# Fitting a nanobody to exodeoxyribonuclease III

How does a binder cover a surface where oily aromatic rings sit among charged side chains? Burying the rings is favorable, but burying a charge without a partner is costly. This site on a betaproteobacterial exodeoxyribonuclease III poses that problem for a nanobody. All structures and outcomes here are computed, not measured.

The target, possibly one domain of the enzyme: MPKIVSANLNGIRSAAKKGFFEWLQKEAPDFVCVQELKAQAADMTEDFLAPAGYVGHFHYAQKKGYSGVGVYSRRQPDSVRIGFGNTEFDDEGRYVECDYGDLTVISVFGRSCCWLF

The starting nanobody: QVQLQESGGGLVQAGGSLRLSCAASEHLSSTVILGWFRQAPGKEREFVAAILTWSGKTYYADSVKGRFTISRDNAKRTQYLQMSSLKPEDTAVYYCAALDMLKDSDEPDGFDYWGQGTQVTVSS

Structure prediction before any mutation:
């Protein structure tokens, strides 16, 4: 049974200073859904994008320092969907879907948990 | 408030087919997961099928994979569960449900809207 965690970061840079990535290495969950990145692609260092043993996929908001969700996982997904595909709803970085074949992990802002299929 | 109503349940022989319908009282947004669940007497309600309205991607419980198909007709505000190769083990009350991914919810892990259920009985 996979170990899955949902975490509201309240800013990925702040969470990093507070030990989030150390926790990630120690607990080593199979999947982590993250919310409230409060960062855009230009703010993401390699350590945030792909911490040791993990790959990451993210949906950033258009506004700086605002919203954003992602999925960290220990294996590569077969496919990734970023956003719903609707410009009305996708400006705020609220949706990432990672399909691994045997399951699908969804990180969505507003519902503070992973959805699995 | 959205209301969902199932129809199409009934008695069917093992090996038979049945199509369930679920009508919504109003148009649902394109950020909704539509789903079917079922509950047999004395058992917990279980997931059957889902469709993501934004991508059309579908998901099925292992017990129904290859036999059941979820679909929708957005113009009619209706979703369907086509059931084939029915077994007595498929006997249950079937519920349609909808989850709006962008709705703030006091129950963030649950579906937001539920039908009242329709009985499906598969005789051997």

Numbering runs sequentially along each chain, not by an antibody scheme. Residues are the binder's unless marked as the target's, and each design modifies the best design so far.

## p.Tyr59Asn/p.Asp109Tyr

What happens with p.Tyr59Asn/p.Asp109Tyr? Predicted binding falls sharply. Tyr59 in CDR2 rests against target Thr104 and hydrogen-bonds to it, while Asp109 in CDR3 grazes target Cys113 and Trp115. The variant cannot be placed reliably. Asparagine may be too short to stand in for tyrosine, but either replacement could be responsible.

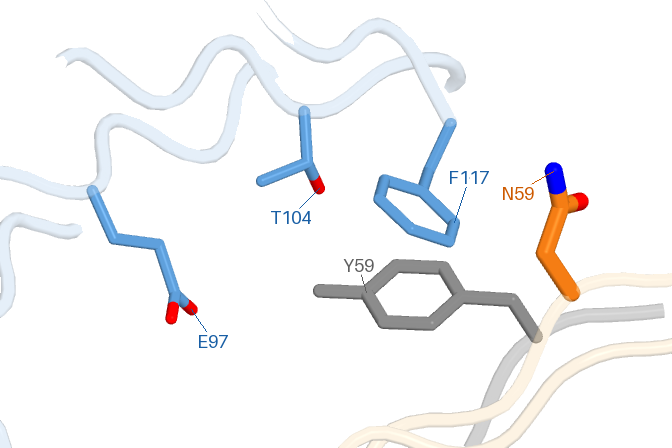
p.Tyr59Asn near target Glu97, Thr104 and Phe117, with the old side chain gray, the new one orange and target residues blue. The close-ups each come from a single predicted structure, whose polar contacts are dashed; the text counts only contacts that most of the models share.

## p.Thr31Ile

Does p.Thr31Ile reduce predicted affinity? Yes, it seems to. Thr31 in CDR1 lies against target Phe84 and Phe89. Isoleucine might seem suited to those rings, yet no dependable binding arrangement emerges, and the contacts don't explain why.

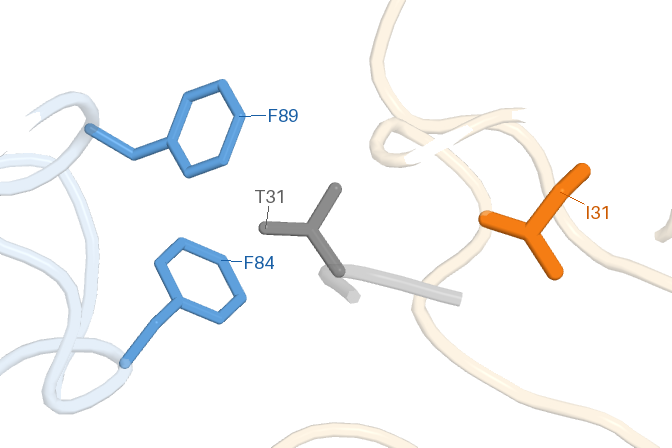
p.Thr31Ile, laid onto the earlier design's pose, beside target Phe84 and Phe89.

## p.Leu102Glu

Would p.Leu102Glu make the binder better? Probably not; it looks far worse. Leu102 in CDR3 nestles against target Phe84, Phe89 and Arg94, whereas the variant's placement is uncertain. Burying a carboxylate beside two rings likely costs more than the arginine can repay.

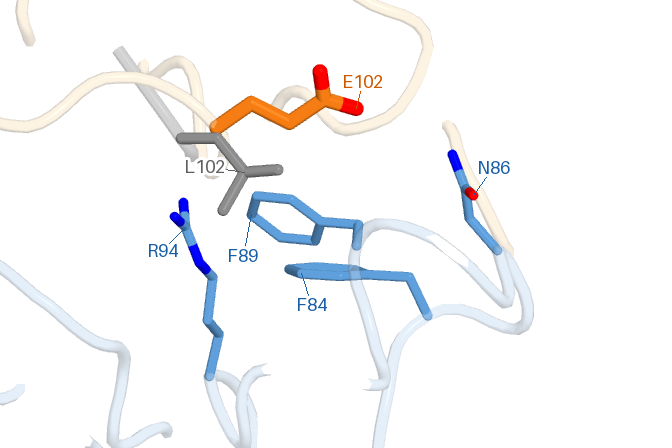
p.Leu102Glu with target Phe84, Asn86, Phe89 and Arg94.

## p.Leu99Val/p.Phe111Trp

Would p.Leu99Val/p.Phe111Trp outcompete the starting design? Yes, it is predicted to, and both CDR3 replacements carry forward. Position 99 switches from target Arg111 to target Trp115. Trp111 reaches target Phe117, where the smaller phenylalanine has no consistent contact. Ile33 also gains target Trp115, while Tyr59 loses its hydrogen bond to target Thr104. Better coverage of the rings may explain the gain, though neither replacement is tested alone.

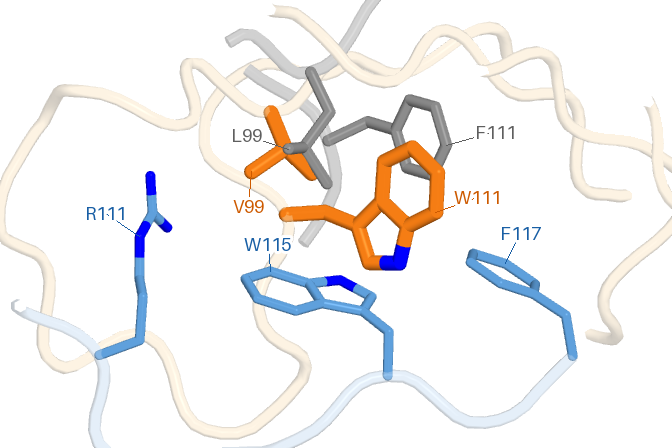
p.Leu99Val/p.Phe111Trp with target Arg111, Trp115 and Phe117.

## p.Val99Met

Any binding benefit from p.Val99Met? Neither benefit nor harm is predicted, so valine stays. Methionine trades target Trp115 for target Arg111. Other contacts shift too: Ile33 leaves target Trp115, while Thr31 gains target Phe89 and Leu102 gains target Phe84. Gains and losses may cancel.

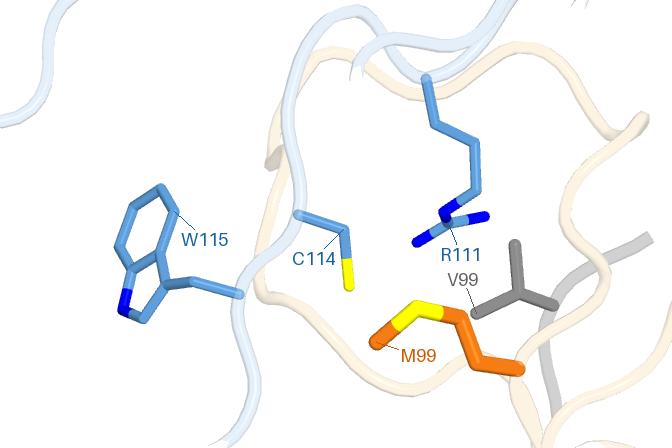
p.Val99Met with target Arg111, Cys114 and Trp115.

## p.Leu102Met

What does p.Leu102Met do? Predicted binding stays about level, and leucine remains. Both side chains lean on target Phe89, suggesting that this ring accepts either medium-sized nonpolar partner.

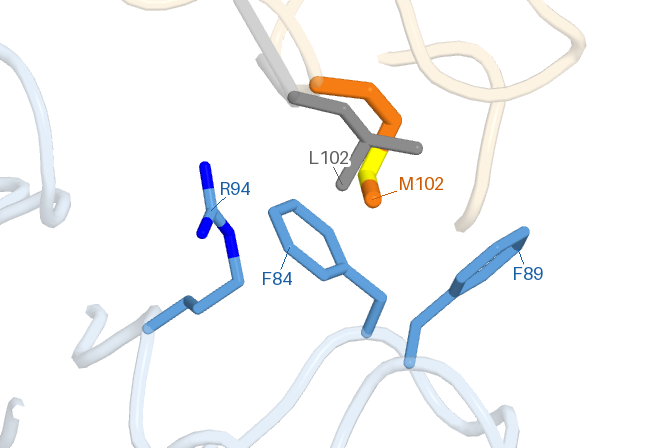
p.Leu102Met with target Phe84, Phe89 and Arg94.

## p.Asp100Gln/p.Met101Trp

Does p.Asp100Gln/p.Met101Trp lower modelled affinity? Yes, greatly. In CDR3, Asp100's backbone hydrogen-bonds to target Arg111, and Met101 fits among target Phe84, Tyr95, Val108 and Trp115. The variant finds no convincing fit. A rigid indole may crowd that space, although the glutamine could also matter.

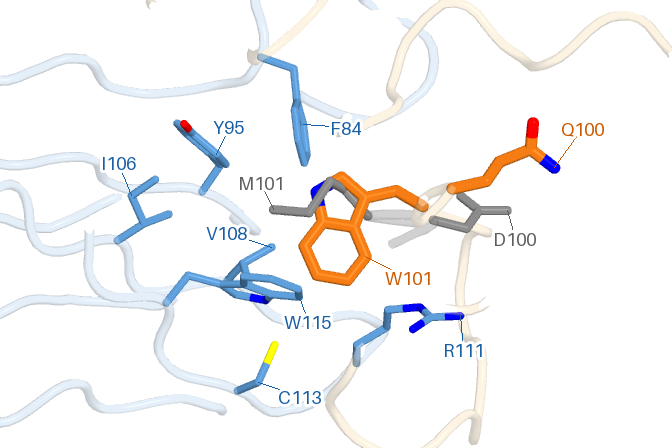
p.Asp100Gln/p.Met101Trp with target residues including Phe84, Tyr95, Val108, Arg111 and Trp115.

## p.Ile33Trp/p.Leu102Tyr

Would p.Ile33Trp/p.Leu102Tyr improve the binder? Probably not; it looks much worse. Ile33 in CDR1 meets target Trp115 and Phe117, and Leu102 meets target Phe89. With both enlarged, the binder's position becomes unclear, perhaps because one or both rings lack room.

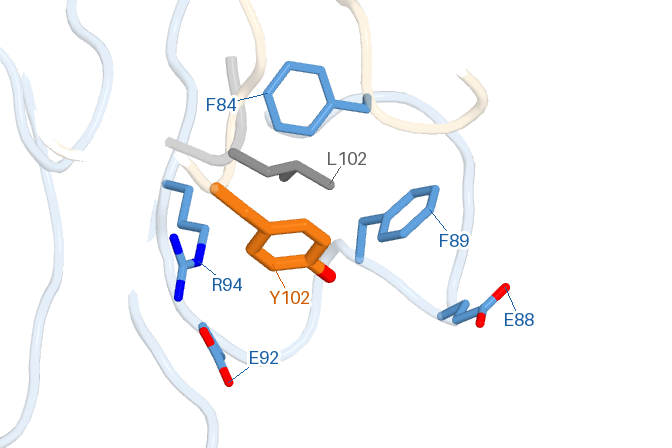
p.Leu102Tyr with target Phe84, Glu88, Phe89, Glu92 and Arg94.

## p.Val32Ile/p.Trp54Leu/p.Met101Leu

Would p.Val32Ile/p.Trp54Leu/p.Met101Leu outcompete the best design so far? Yes, the prediction favors it, and all three are kept. Ile32 in CDR1 reaches target Phe84 and Tyr95, where valine has no stable contact. Leu54 in CDR2 keeps tryptophan's packing against target Arg81, Phe84 and Tyr95, but the hydrogen bond to that tyrosine gives way to one from its backbone to the arginine. Leu101 retains target Phe84 and Tyr95, exchanging target Val108 and Trp115 for target Phe89 and Arg94.

Ser30, Ile33 and Leu52 also gain packing, while Lys57 loses its salt bridge to target Glu97. The branched side chains may fit the aromatic cluster more snugly, but their contributions cannot be separated.

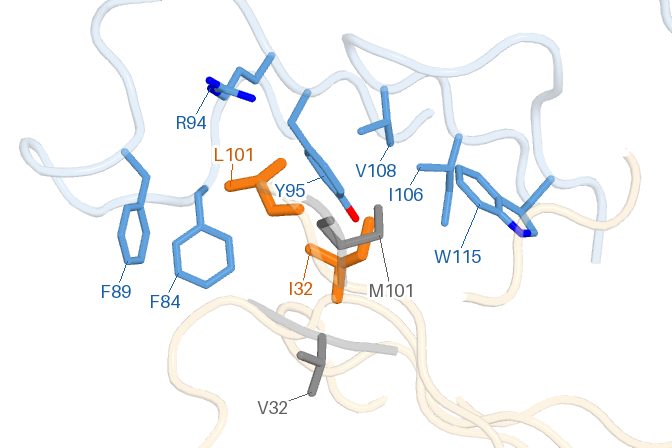
p.Val32Ile/p.Met101Leu with target residues including Phe84, Phe89, Arg94 and Tyr95.

## p.Asp104Arg

Any benefit from p.Asp104Arg? Yes, a predicted one, and arginine is kept. Asp104 in CDR3 only skims target Phe109 and Gly110, while arginine settles against that phenylalanine. Its longer reach and positive charge plausibly suit an aromatic ring.

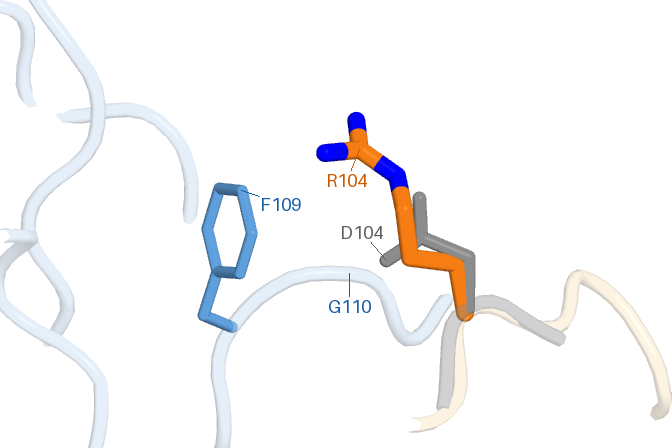
p.Asp104Arg with target Phe109 and Gly110.

## p.Thr58Ile

What happens on introducing p.Thr58Ile? Predicted binding increases, and the replacement carries forward. Neither residue at this CDR2 position consistently touches the target. However, Lys57 gains a hydrogen bond to the backbone of target Gly101, and Tyr59 gains one to the backbone of target Thr104, plus packing against target Leu103. Isoleucine may help by positioning its neighbors.

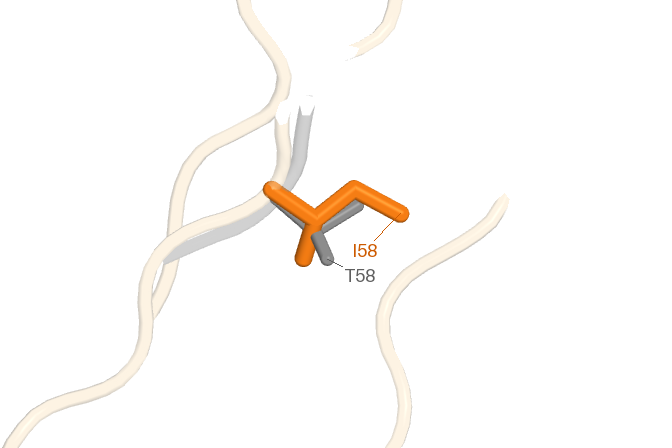
p.Thr58Ile, with no target residue close enough to draw.

## p.Ser30Asn/p.Ile32Phe

Does p.Ser30Asn/p.Ile32Phe reduce computed affinity? Yes, steeply. Ser30 touches target Phe89, and Ile32 touches target Phe84, Tyr95 and Val108. Neither newcomer holds a contact, and Ile33 loses target Ile106 and Trp115. Added bulk at either position may displace CDR1, outweighing new contacts elsewhere.

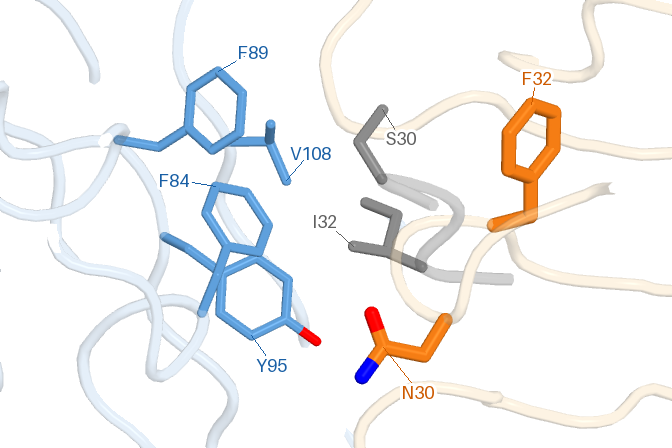
p.Ser30Asn/p.Ile32Phe with target Phe84, Phe89, Tyr95 and Val108.

## p.Leu54Met

Would p.Leu54Met make a better binder? Probably not; it looks far worse. Methionine still meets target Phe84 and Tyr95 but loses both the packing and the backbone hydrogen bond with target Arg81. Ile32 also loses target Val108. Leucine and tryptophan both engage that arginine, suggesting that touching the rings is only part of this position's job.

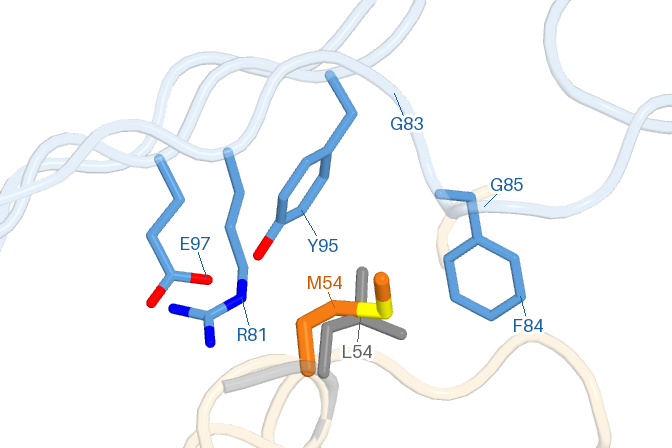
p.Leu54Met with target residues including Arg81, Phe84 and Tyr95.

## p.Ile33Val

Would p.Ile33Val outcompete the best design so far? No, it is predicted to lose. Isoleucine spans target Ile106, Trp115 and Phe117, while valine reaches only the last, and Ile32 loses target Val108. Removing one carbon likely leaves this oily patch underfilled.

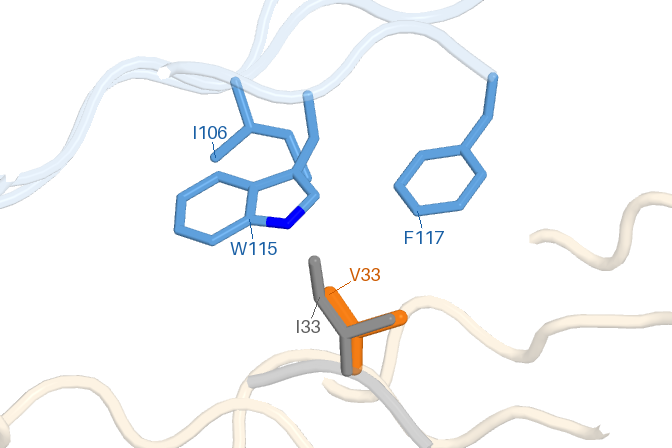
p.Ile33Val with target Ile106, Trp115 and Phe117.

## p.Asp100His/p.Pro108Glu/p.Asp109Trp

Any benefit from p.Asp100His/p.Pro108Glu/p.Asp109Trp? None; this CDR3 combination is a large predicted liability. His100 preserves the backbone hydrogen bond to target Arg111. Glu108 loses proline's faint contact with target Cys113, Trp109 merely brushes target Trp115, and Ile32 loses target Val108. These small changes don't explain so large a drop.

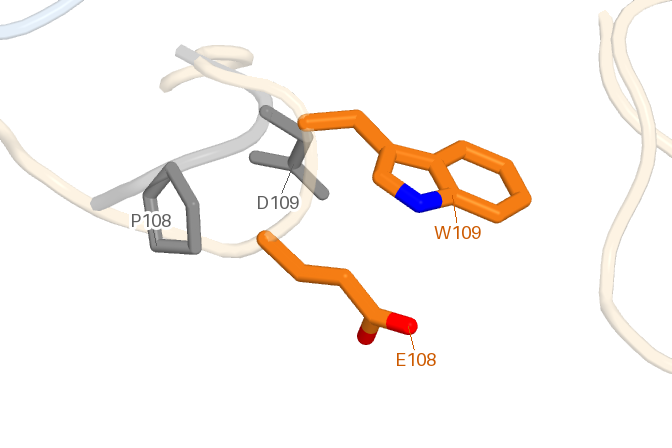
p.Pro108Glu/p.Asp109Trp, with no target residue near enough to draw.

## p.Val99Leu

What happens with p.Val99Leu? Predicted binding decreases sharply. Both residues touch target Trp115, but Ser30 loses target Phe89 and Ile32 loses target Phe84 and Tyr95, even as Thr31 and Leu102 gain target Phe84. Since methionine is tolerated in an earlier design, leucine's shape or its changed surroundings may matter more than size.

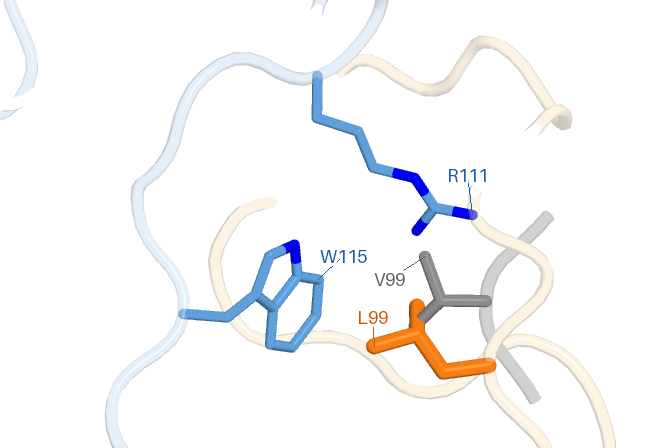
p.Val99Leu with target Arg111 and Trp115.

## p.Leu54Gln/p.Tyr59Gly/p.Gly110Val

Does p.Leu54Gln/p.Tyr59Gly/p.Gly110Val reduce predicted affinity? Yes, by a wide margin. Gln54 keeps only target Phe84. Gly59 gives up tyrosine's packing and its hydrogen bonds to target Thr104, and Val110 in CDR3 loses glycine's backbone hydrogen bond to target Arg111. Ile33, Phe47 and Lys57 shed contacts too. Any of the three replacements could contribute.

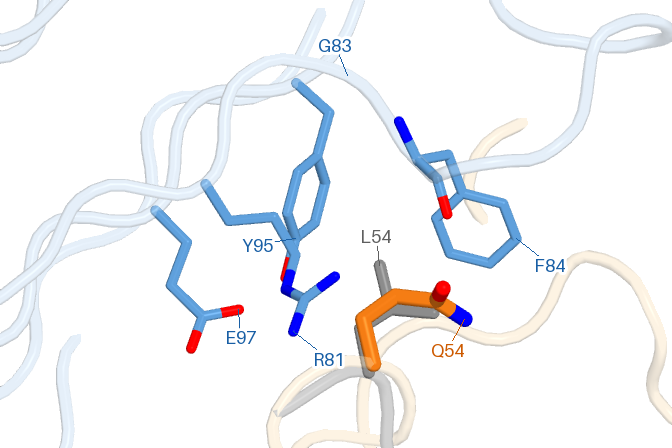
p.Leu54Gln with target Arg81, Gly83, Phe84, Tyr95 and Glu97.

## The resulting design

The overall best carries p.Val32Ile/p.Trp54Leu/p.Thr58Ile/p.Leu99Val/p.Met101Leu/p.Asp104Arg/p.Phe111Trp. It is predicted to be far better than the start, with a confidently modelled interface.

Its sequence: QVQLQESGGGLVQAGGSLRLSCAASEHLSSTIILGWFRQAPGKEREFVAAILTLSGKIYYADSVKGRFTISRDNAKRTQYLQMSSLKPEDTAVYYCAAVDLLKRSDEPDGWDYWGQGTQVTVSS

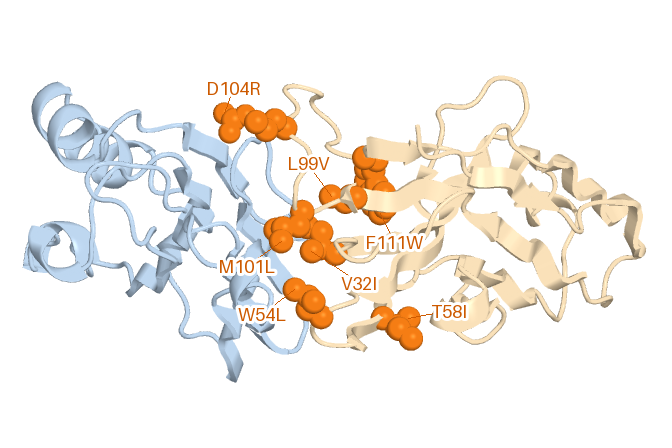
The final complex, with the target pale blue, the binder pale orange and side chains that differ from the start as orange spheres.

## What this target wants

The predictions favor medium-sized aliphatic side chains against the target's rings. Ile32, Leu54, Leu101 and Leu102 cover the cluster of target Phe84, Phe89 and Tyr95. Ile33 and Val99, joined by aromatic Phe47 and Trp111, cover target Trp115 and Phe117.

Around these patches, they favor Arg104 against target Phe109, Tyr59 hydrogen-bonded to target Thr104, and Ile58 as likely indirect support. Target charges keep partners: Lys57 pairs with target Asp99, while Asp112 and the CDR3 backbone hold target Arg111.

They disfavor glutamate at binder position 102 and combinations that put large rings at 32, 33, 101 or 102 or remove Tyr59. Being nonpolar is not enough: Ile31, Val33, Met54 and Leu99 each lower predicted binding, so each side chain apparently needs the shape that its own spot allows.